# A nanobody against a succinylglutamate desuccinylase/aspartoacylase domain

The target is a succinylglutamate desuccinylase/aspartoacylase catalytic domain-containing protein from unclassified Candidatus Saccharibacteria. The sequence used may represent just one domain.

Target sequence: MRIKKIYVIACLHGDEPFGLKVLAHLRQVGDERIIRQVGHPEALAKRKEFLEANLNRSFGPDAPPSKEARIAKHILRDIKAHQPDLIIDIHTAECAVGKSAIICQINRQCLDIVKRLGMDYVFENVPTISRQNLVGQNPDKSIILEFGRGLRSDQLALGVARKIADLLTDEPAPKVKLKVYSKTRCIGNNEAAGIKLENYVFNKKLGGYPYLVGKNTYTEYAGFLAQKEERL

Starting nanobody (VHH, 120 residues): QWQLVESGGGLVQAGGSLRLSCTASGFTISNYILGWYRQTAGNEREWVALIIIDGDAYYADSVKGRFTISRDNAKNTVYLQMNSLKPEDTAVYYCTAEDADEFYPESEYWGQGTPVTVSS

This is the structural model for those sequences.
């Protein structure tokens, strides 16, 4: 599929400012086909994940009323007005996940985009979370980029910005294989009690590969689990 | 020594305008997220406006369409143009600067504040 307009959003959580460097470099590229947005500017100003509710759980039609539910509706209207071919949502994690992408539909088109962006890992969006987060609202054309602890340099941000801009060219995907994690669910906090979890490392007690596990990732979950790993 | 110094506050009648300035010394603002907050007695500071590194600006709902934040990196200064002022805009206004590369509470800078009074 030819990509002619890209919507890049950062800081759906106000405590993840790295994406601002990517947006700044995209501004220097100066291509009007790249739309740049900050998701939650008040939370960013306050350096908080959110104010009333997690914005990236407030996108579904059944979201309870909150500041974040209103912001989510505004973001969706803005996306609809711009009609992008691709939506990129930039996050960071306080745990060691490296350069990973979260997608809803594991297909050749999405995997080729992830390869062109230089990510190393793909995690399938958890089905129950898909109803609630931004990427799940446009599942055929949305990608979360998730950068783990220690991946916050300006050099990385410049590289990411250049790779995003390069998606507007008709270049083939690199001939590499990704580690792809699918058949996903949340890990409950009680379920994780007493278990040492390591991202991407098979855990026999849970029967799968943990993702986004570690200190200060979530309050309602210990992280996510994939039952299947492939090289695609 | 790092400093942010606000100026331009004062007394103004409702419907009037003021322009606040905030000049940094000891660091350059070019890689910083800049903002304005305001505070009334007995209340927490309320976010007013934010301008990110790329120059895009964001506003609280209560001030959208009336206030404009801008930055002049060459003068090391951030501004808040306040138009159509209302009595409820009466507050002490503070500017802030945050380094987008560091994510700790102590990495932000705050000014001393400049009082604004809007008379009815």
């Amino acid at each position: 599929m030819r990509i002619k307009k890209i919507y890049v959003i950062a800081c759906l959580h106000g405590d993840e400012p790295f994406g601002l460097k990517v947006l700044a470099h995209l501004r220097q590229v100066g291509d009007e086909r790249i739309i740049r947005q900050v998701g939650h500017p008040e939370a960013l100003a306050k350096r908080k994940e959110f104010l009333e509710a997690n914005l990236n759980r407030s996108f579904g039609p059944d979201a309870p009323p909150s500041k974040e539910a209103r912001i989510a509706k505004h973001i969706l209207r803005d996306i609809k007005a711009h009609q992008p071919d691709l939506i990129i949502d930039i996050h960071t994690a306080e745990c060691a996940v490296g350069k990973s992408a979260i997608i809803c539909q594991i297909n050749r088109q999405c995997l080729d985009i992830v390869k062109r962006l230089g990510m190393d890992y793909v995690f399938e969006n958890v089905p129950t979370i898909s109803r609630q987060n931004l990427v799940g609202q446009n599942p055929d054309k949305s990608i979360i980029l998730e950068f783990g602890r220690g991946l916050r340099s300006d050099q990385l941000a410049l590289g990411v910005a250049r790779k995003i801009a390069d998606l507007l060219t008709d270049e083939p995907a690199p001939k590499v294989k990704l580690k792809v994690y699918s058949k996903t669910r949340c890990i409950g906090n009680n379920e994780a009690a007493g278990i040492k979890l390591e991202n991407y490392v098979f855990n026999k007690k849970l029967g799968g590969y943990p993702y986004l596990v570690g200190k200060n990732t979530y309050t309602e979950y210990a992280g996510f689990l994939a039952q299947k790993e492939e090289r695609l | 020594q790092w400093q942010l110094v606000e100026s331009g506050g004062g007394l103004v009648q409702a419907g009037g305008s003021l322009r606040l300035s905030c000049t940094a010394s000891g660091f350059t603002i070019s890689n910083y997220i800049l903002g304005w907050y305001r505070q009334t007695a007995g209340n927490e500071r309320e976010w007013v406006a934010l301008i990110i590194i790329d120059g895009d600006a964001y506003y609280a709902d209560s001030v959208k369409g009336r206030f404009t934040i801008s930055r002049d990196n060459a003068k090391n200064t951030v501004y808040l143009q306040m138009n159509s002022l209302k009595p409820e805009d009466t507050a002490v206004y503070y500017c802030t600067a945050e380094d987008a590369d560091e994510f700790y509470p102590e990495s932000e800078y705050w000014g001393q504040g400049t009082p604004v009074t809007v008379s009815s």

The target site comprises two helical stretches, Pro17 to Arg27 and Pro41 to Lys46, a strand from Arg36 to Val38, and the loop residue Arg47. Numbering is sequential along each chain and follows no antibody scheme.

All structures and binding effects described here are computed, not measured. Each trial makes substitutions in the template, the best nanobody design so far.

## Trial 1: p.Asn31Trp/p.Pro105Asp

Asn31 in CDR1 has no lasting contact with the target, and Pro105 in CDR3 only grazes target Arg47. Together, the substitutions are expected to reduce affinity. The variant cannot be placed reliably on the target, so the cause remains open.

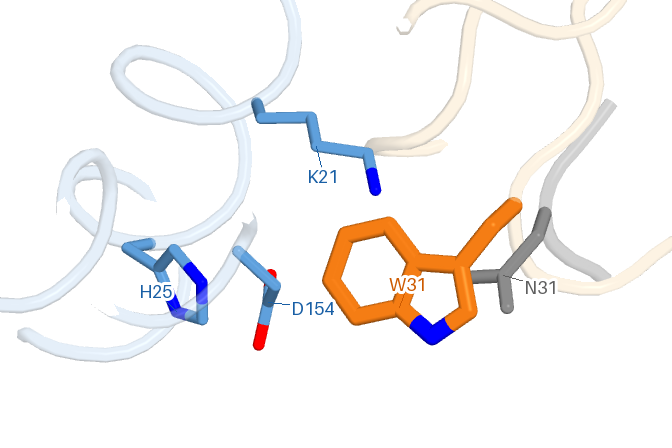
The p.Asn31Trp substitution near target Lys21, His25 and Asp154, with the old side chain gray, the new one orange and target residues blue. Only one of the repeated predictions is pictured each time, with dashes for its possible hydrogen bonds; the text goes by what most predictions agree on, which may be fewer bonds.

## Trial 2: p.Phe103Asn/p.Glu108Trp

In CDR3, Phe103 rests against target Asp15, Pro17 and Arg47, while Glu108 forms a salt bridge with that arginine. Predicted binding is weaker. No dependable binding geometry emerges, though removing both an aromatic ring and a charge pair may be responsible.

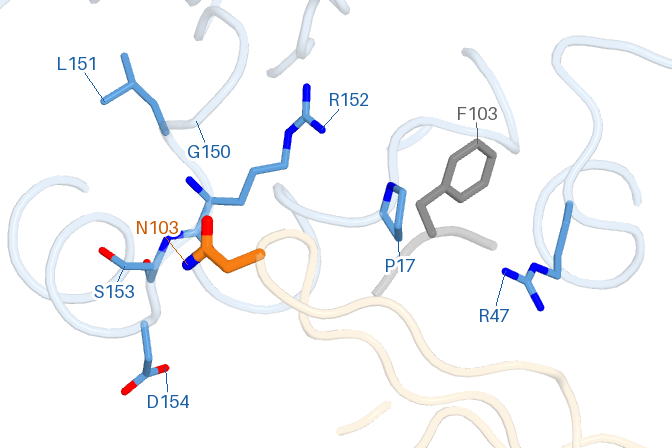
The p.Phe103Asn substitution, overlaid on the template's pose, among target residues including Pro17, Arg47 and Arg152.

## Trial 3: p.Tyr104Trp

Tyr104 in CDR3 hydrogen-bonds through its backbone to target Arg47. Tryptophan is predicted to diminish binding, leaving the starting design as the template. The larger ring might disturb the loop, but the modelled complex is too uncertain to tell.

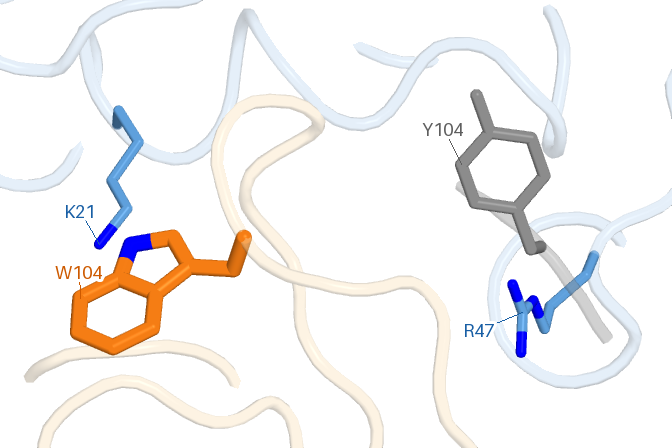
The p.Tyr104Trp substitution, overlaid on the template's pose, with target Lys21 and Arg47.

## Trial 4: p.Ala100Ile

Ala100 in CDR3 just brushes target Pro17. With isoleucine, predicted binding is much stronger, and this variant becomes the template.

Ile100 lies against target Pro17 and Lys21. Its branched hydrocarbon probably covers the proline ring and the nonpolar stem of the lysine, which a methyl group can scarcely reach. Elsewhere, binder Ile33 gains contact with target Leu44, and binder Ser107 loses its hydrogen bond to Arg47.

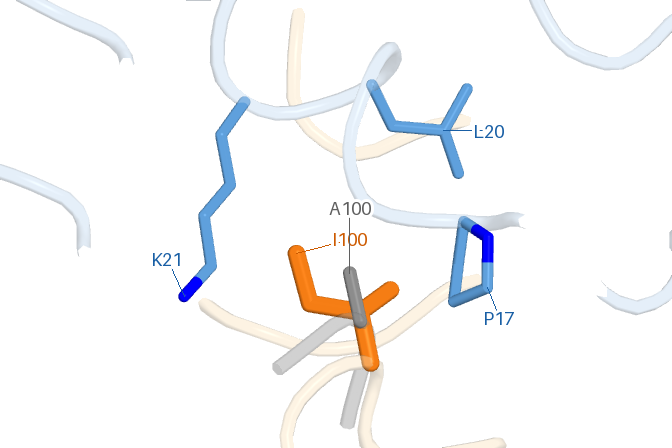
The p.Ala100Ile substitution with target Pro17, Leu20 and Lys21.

## Trial 5: p.Tyr32Phe/p.Glu98Asp

Tyr32 in CDR1 makes no persistent contact, whereas Glu98 in CDR3 lies against target Arg47 in a salt bridge. The pair is expected to enhance affinity and is carried forward.

Asp98 keeps both interactions on a shorter side chain, and Phe32 remains unengaged. These contacts neither explain the gain nor show which substitution supplies it.

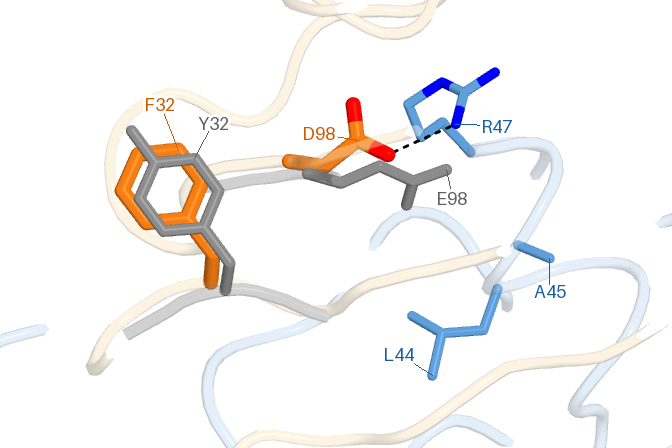
The p.Tyr32Phe/p.Glu98Asp substitutions with target Leu44, Ala45 and Arg47.

## Trial 6: p.Phe103Tyr

Phe103 now touches target Asp15, Pro17, Leu44 and Arg47. Adding a hydroxyl is predicted to diminish binding.

Tyr103 hydrogen-bonds to Asp15 and the Arg47 backbone but leaves Leu44, and binder Ile52 loses contact with target Val38. The new bonds may not repay the lost packing and the cost of stripping water from polar groups.

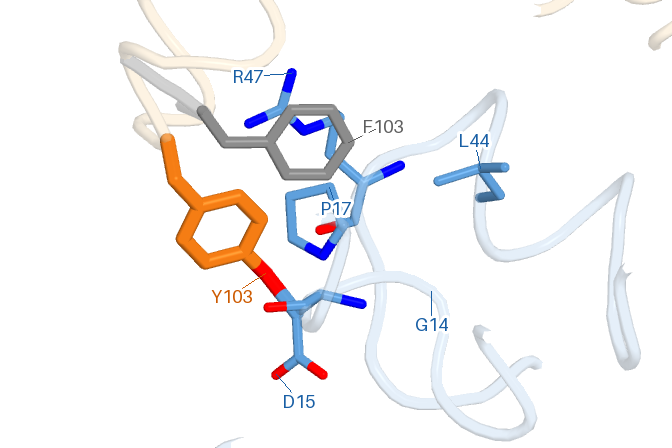
The p.Phe103Tyr substitution with target Gly14, Asp15, Pro17, Leu44 and Arg47.

## Trial 7: p.Glu102Asp

Glu102 in CDR3 has no regular partner on the target. Predicted binding is essentially unchanged, and the template stays. Asp102 only skims target Arg47, so shortening this side chain while keeping its charge probably alters little.

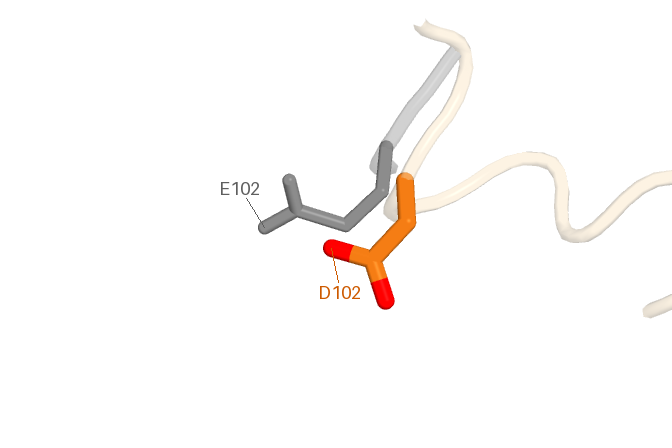
The p.Glu102Asp substitution, with no target residue close enough to draw.

## Trial 8: p.Asp56Glu

Asp56 in CDR2 forms salt bridges with target Arg27 and Arg36. Glutamate is expected to leave affinity about the same and is not adopted.

Glu56 pairs with Arg36 alone, and binder Ile52 loses contact with target Val38. Retaining a negative charge beside Arg36 may be sufficient.

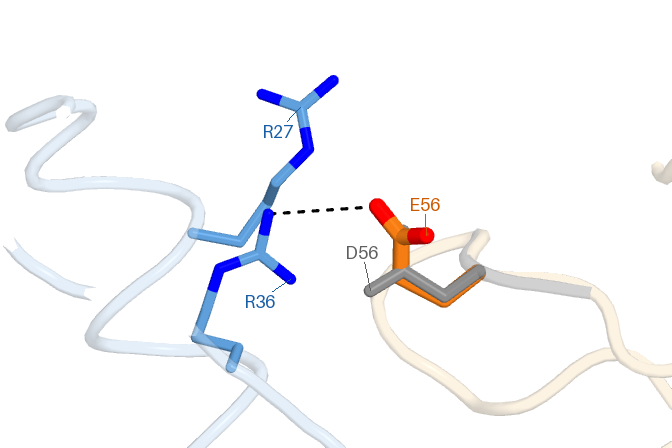
The p.Asp56Glu substitution with target Arg27 and Arg36.

## Trial 9: p.Phe103Tyr/p.Glu108Leu

Phe103 contacts target Asp15, Pro17, Leu44 and Arg47, while Glu108 no longer has a stable partner. The combination is predicted to boost binding and becomes the template.

Neither new residue touches the target consistently. Instead, binder Asp99 gains a backbone hydrogen bond to target Arg47, and binder Tyr104 trades its backbone bond to that arginine for packing. Since Tyr103 alone is unfavorable, Leu108 appears to make the difference in this pairing, perhaps by rearranging CDR3.

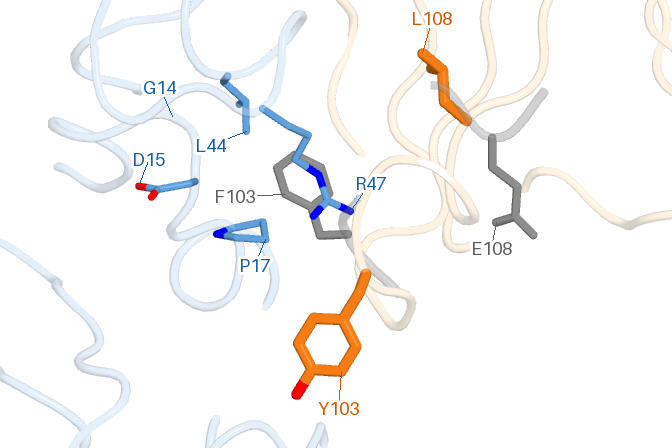
The p.Phe103Tyr/p.Glu108Leu substitutions with target Gly14, Asp15, Pro17, Leu44 and Arg47.

## Trial 10: p.Asp98Met/p.Leu108Glu

Asp98 holds target Arg47 in a salt bridge, and Leu108 has no settled contact. Predicted binding is much weaker with these substitutions.

Met98 touches target Ala45 and Arg47 but cannot pair charges. Binder Glu108 and Tyr103 return to Arg47, while Asp99 and Tyr104 lose their interactions with it. The missing salt bridge, the altered loop contacts or both could be responsible.

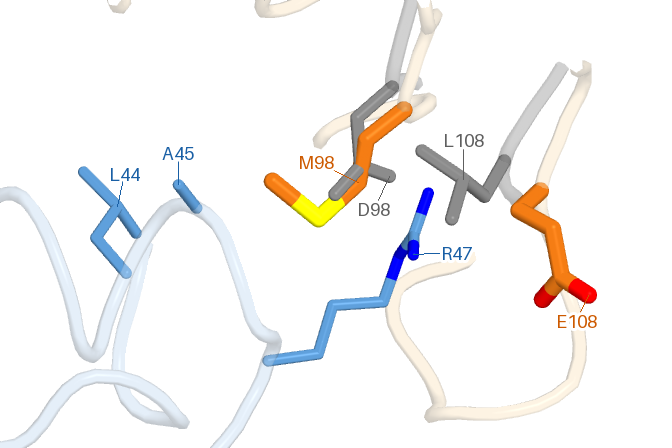
The p.Asp98Met/p.Leu108Glu substitutions with target Leu44, Ala45 and Arg47.

## Trial 11: p.Asp98Met/p.Ile100Ala

Asp98 pairs with target Arg47, and Ile100 covers target Pro17, Leu20 and Lys21. Replacing both is expected to reduce affinity sharply.

Met98 meets Arg47 without a salt bridge, and Ala100 only grazes target Pro17, Phe18 and Lys21. Binder Ile33 and Tyr104 also lose packing. Electrostatic and hydrophobic losses plausibly both contribute.

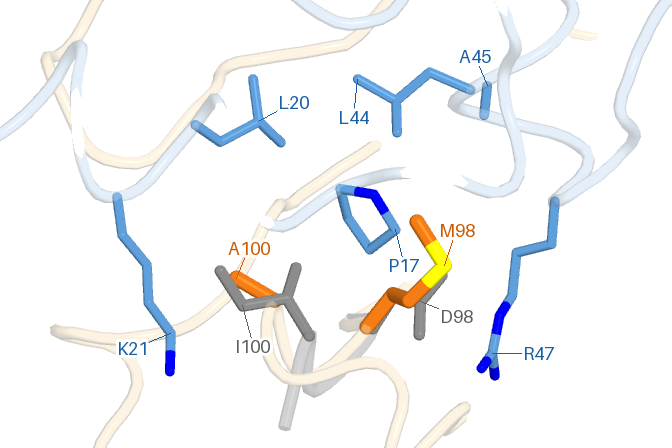
The p.Asp98Met/p.Ile100Ala substitutions with target residues including Pro17, Leu20, Lys21 and Arg47.

## Trial 12: p.Asp54Thr/p.Tyr58Val

In CDR2, Asp54 touches target Ala24 and Arg27, bonds to Arg27 through its own backbone, and forms a salt bridge with Arg36. Tyr58 lies over target Val38 and Pro41 and hydrogen-bonds to the Val38 backbone. The substitutions are predicted to diminish binding greatly.

Thr54 keeps only the packing, and Val58 reaches only Pro41. Losing the polar anchors is a likely cause, although the two positions cannot be separated.

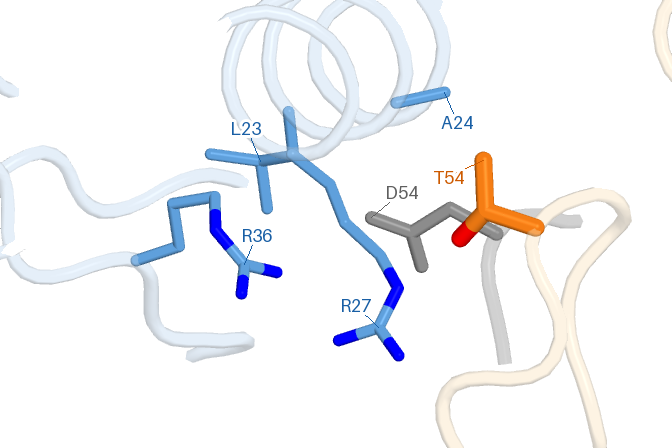
The p.Asp54Thr substitution with target Leu23, Ala24, Arg27 and Arg36.

## Trial 13: p.Asp56Gln/p.Tyr58Ile

Asp56 bridges target Arg27 and Arg36, while Tyr58 bonds to the target's Val38 backbone. Predicted binding is far weaker.

Neutral Gln56 replaces the salt bridges with a hydrogen bond to the Arg36 backbone. Ile58 still touches target Val38 and Pro41 but has no hydroxyl to offer. Together, these changes suggest that this patch needs matched charge, the tyrosine's hydrogen bond, or both.

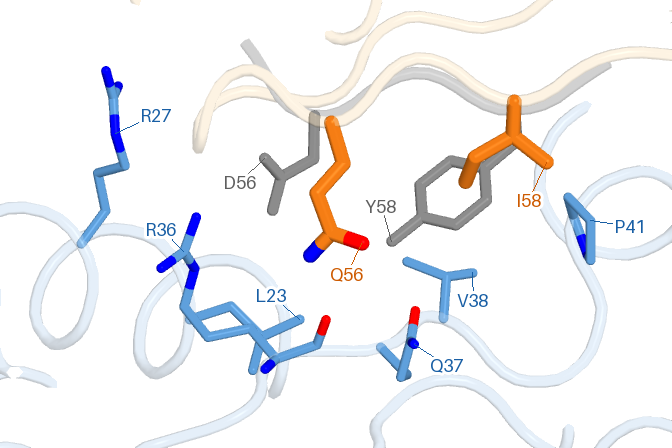
The p.Asp56Gln/p.Tyr58Ile substitutions with target residues including Arg27, Arg36, Val38 and Pro41.

## Trial 14: p.Asp98Met

Asp98, the salt-bridge partner of target Arg47, is now replaced alone. Methionine is expected to reduce affinity substantially.

Met98 still lies against Arg47, but the charge pair is gone. Binder Ile100 also loses target Pro17, and binder Tyr104 loses Arg47. With both glutamate and aspartate able to form the bridge, negative charge appears to be what matters here. This substitution could account for much of the decline in trials 10 and 11.

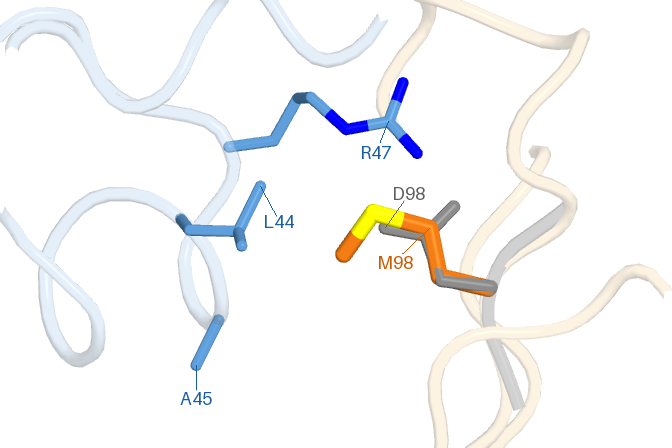
The p.Asp98Met substitution with target Leu44, Ala45 and Arg47.

## Trial 15: p.Ile33Leu/p.Ile100Gln

Ile33 in CDR1 touches target Leu44, and Ile100 spans target Pro17, Leu20 and Lys21. The pair is predicted to diminish binding severely.

Leu33 preserves its contact, but Gln100 retains only Pro17, and binder Asp101 loses its salt bridge to Lys21. New bridges from binder Asp99 and Glu102 to target Arg47 and Arg152, respectively, do not compensate. A polar amide probably suits the nonpolar patch poorly, though Leu33 may also contribute.

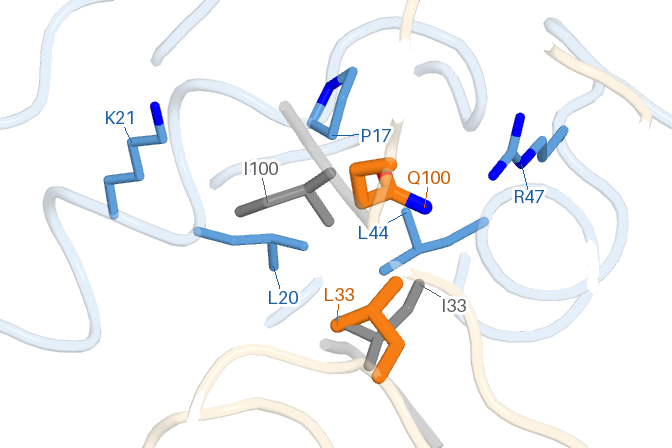
The p.Ile33Leu/p.Ile100Gln substitutions with target Pro17, Leu20, Lys21, Leu44 and Arg47.

## The final design

The best design is the template from trial 9, p.Tyr32Phe/p.Glu98Asp/p.Ala100Ile/p.Phe103Tyr/p.Glu108Leu. Its predicted binding is much stronger than that of the starting nanobody, and its interface is modelled with confidence.

Final sequence: QWQLVESGGGLVQAGGSLRLSCTASGFTISNFILGWYRQTAGNEREWVALIIIDGDAYYADSVKGRFTISRDNAKNTVYLQMNSLKPEDTAVYYCTADDIDEYYPESLYWGQGTPVTVSS

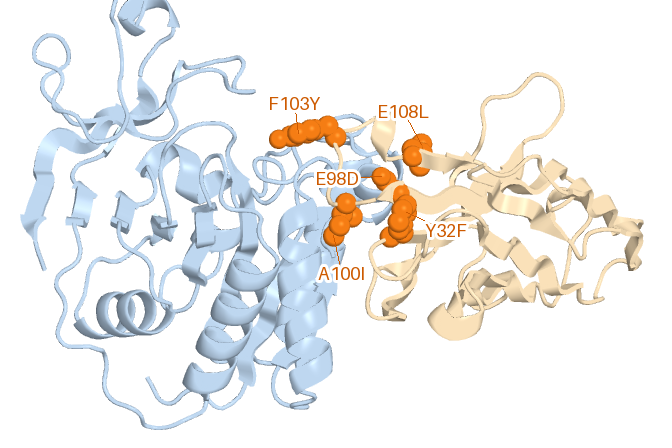
The final complex, with the target pale blue, the binder pale orange and side chains that differ from the start as orange spheres.

## What this target wants from a binder

In CDR3, the predictions favor a branched hydrophobic side chain at position 100, covering target Pro17, Leu20 and Lys21, and an acid at 98, facing target Arg47. Tyr103 is favored together with Leu108 but not alone, apparently through an indirect effect on the loop.

In CDR2, they favor acids at 54 and 56, opposite target Arg27 and Arg36, and tyrosine at 58 against Val38, although the evidence comes mostly from paired substitutions. Either acid serves at 56. Binder Tyr37, Trp47 and Leu50 meet the target helix between Pro41 and Ala45 but remain untested.

The predictions argue against removing the charge at 98, placing a small or polar residue at 100, or stripping CDR2 of its polar anchors. Extra hydrogen bonds or salt bridges do not guarantee stronger predicted binding when nonpolar packing is lost in exchange.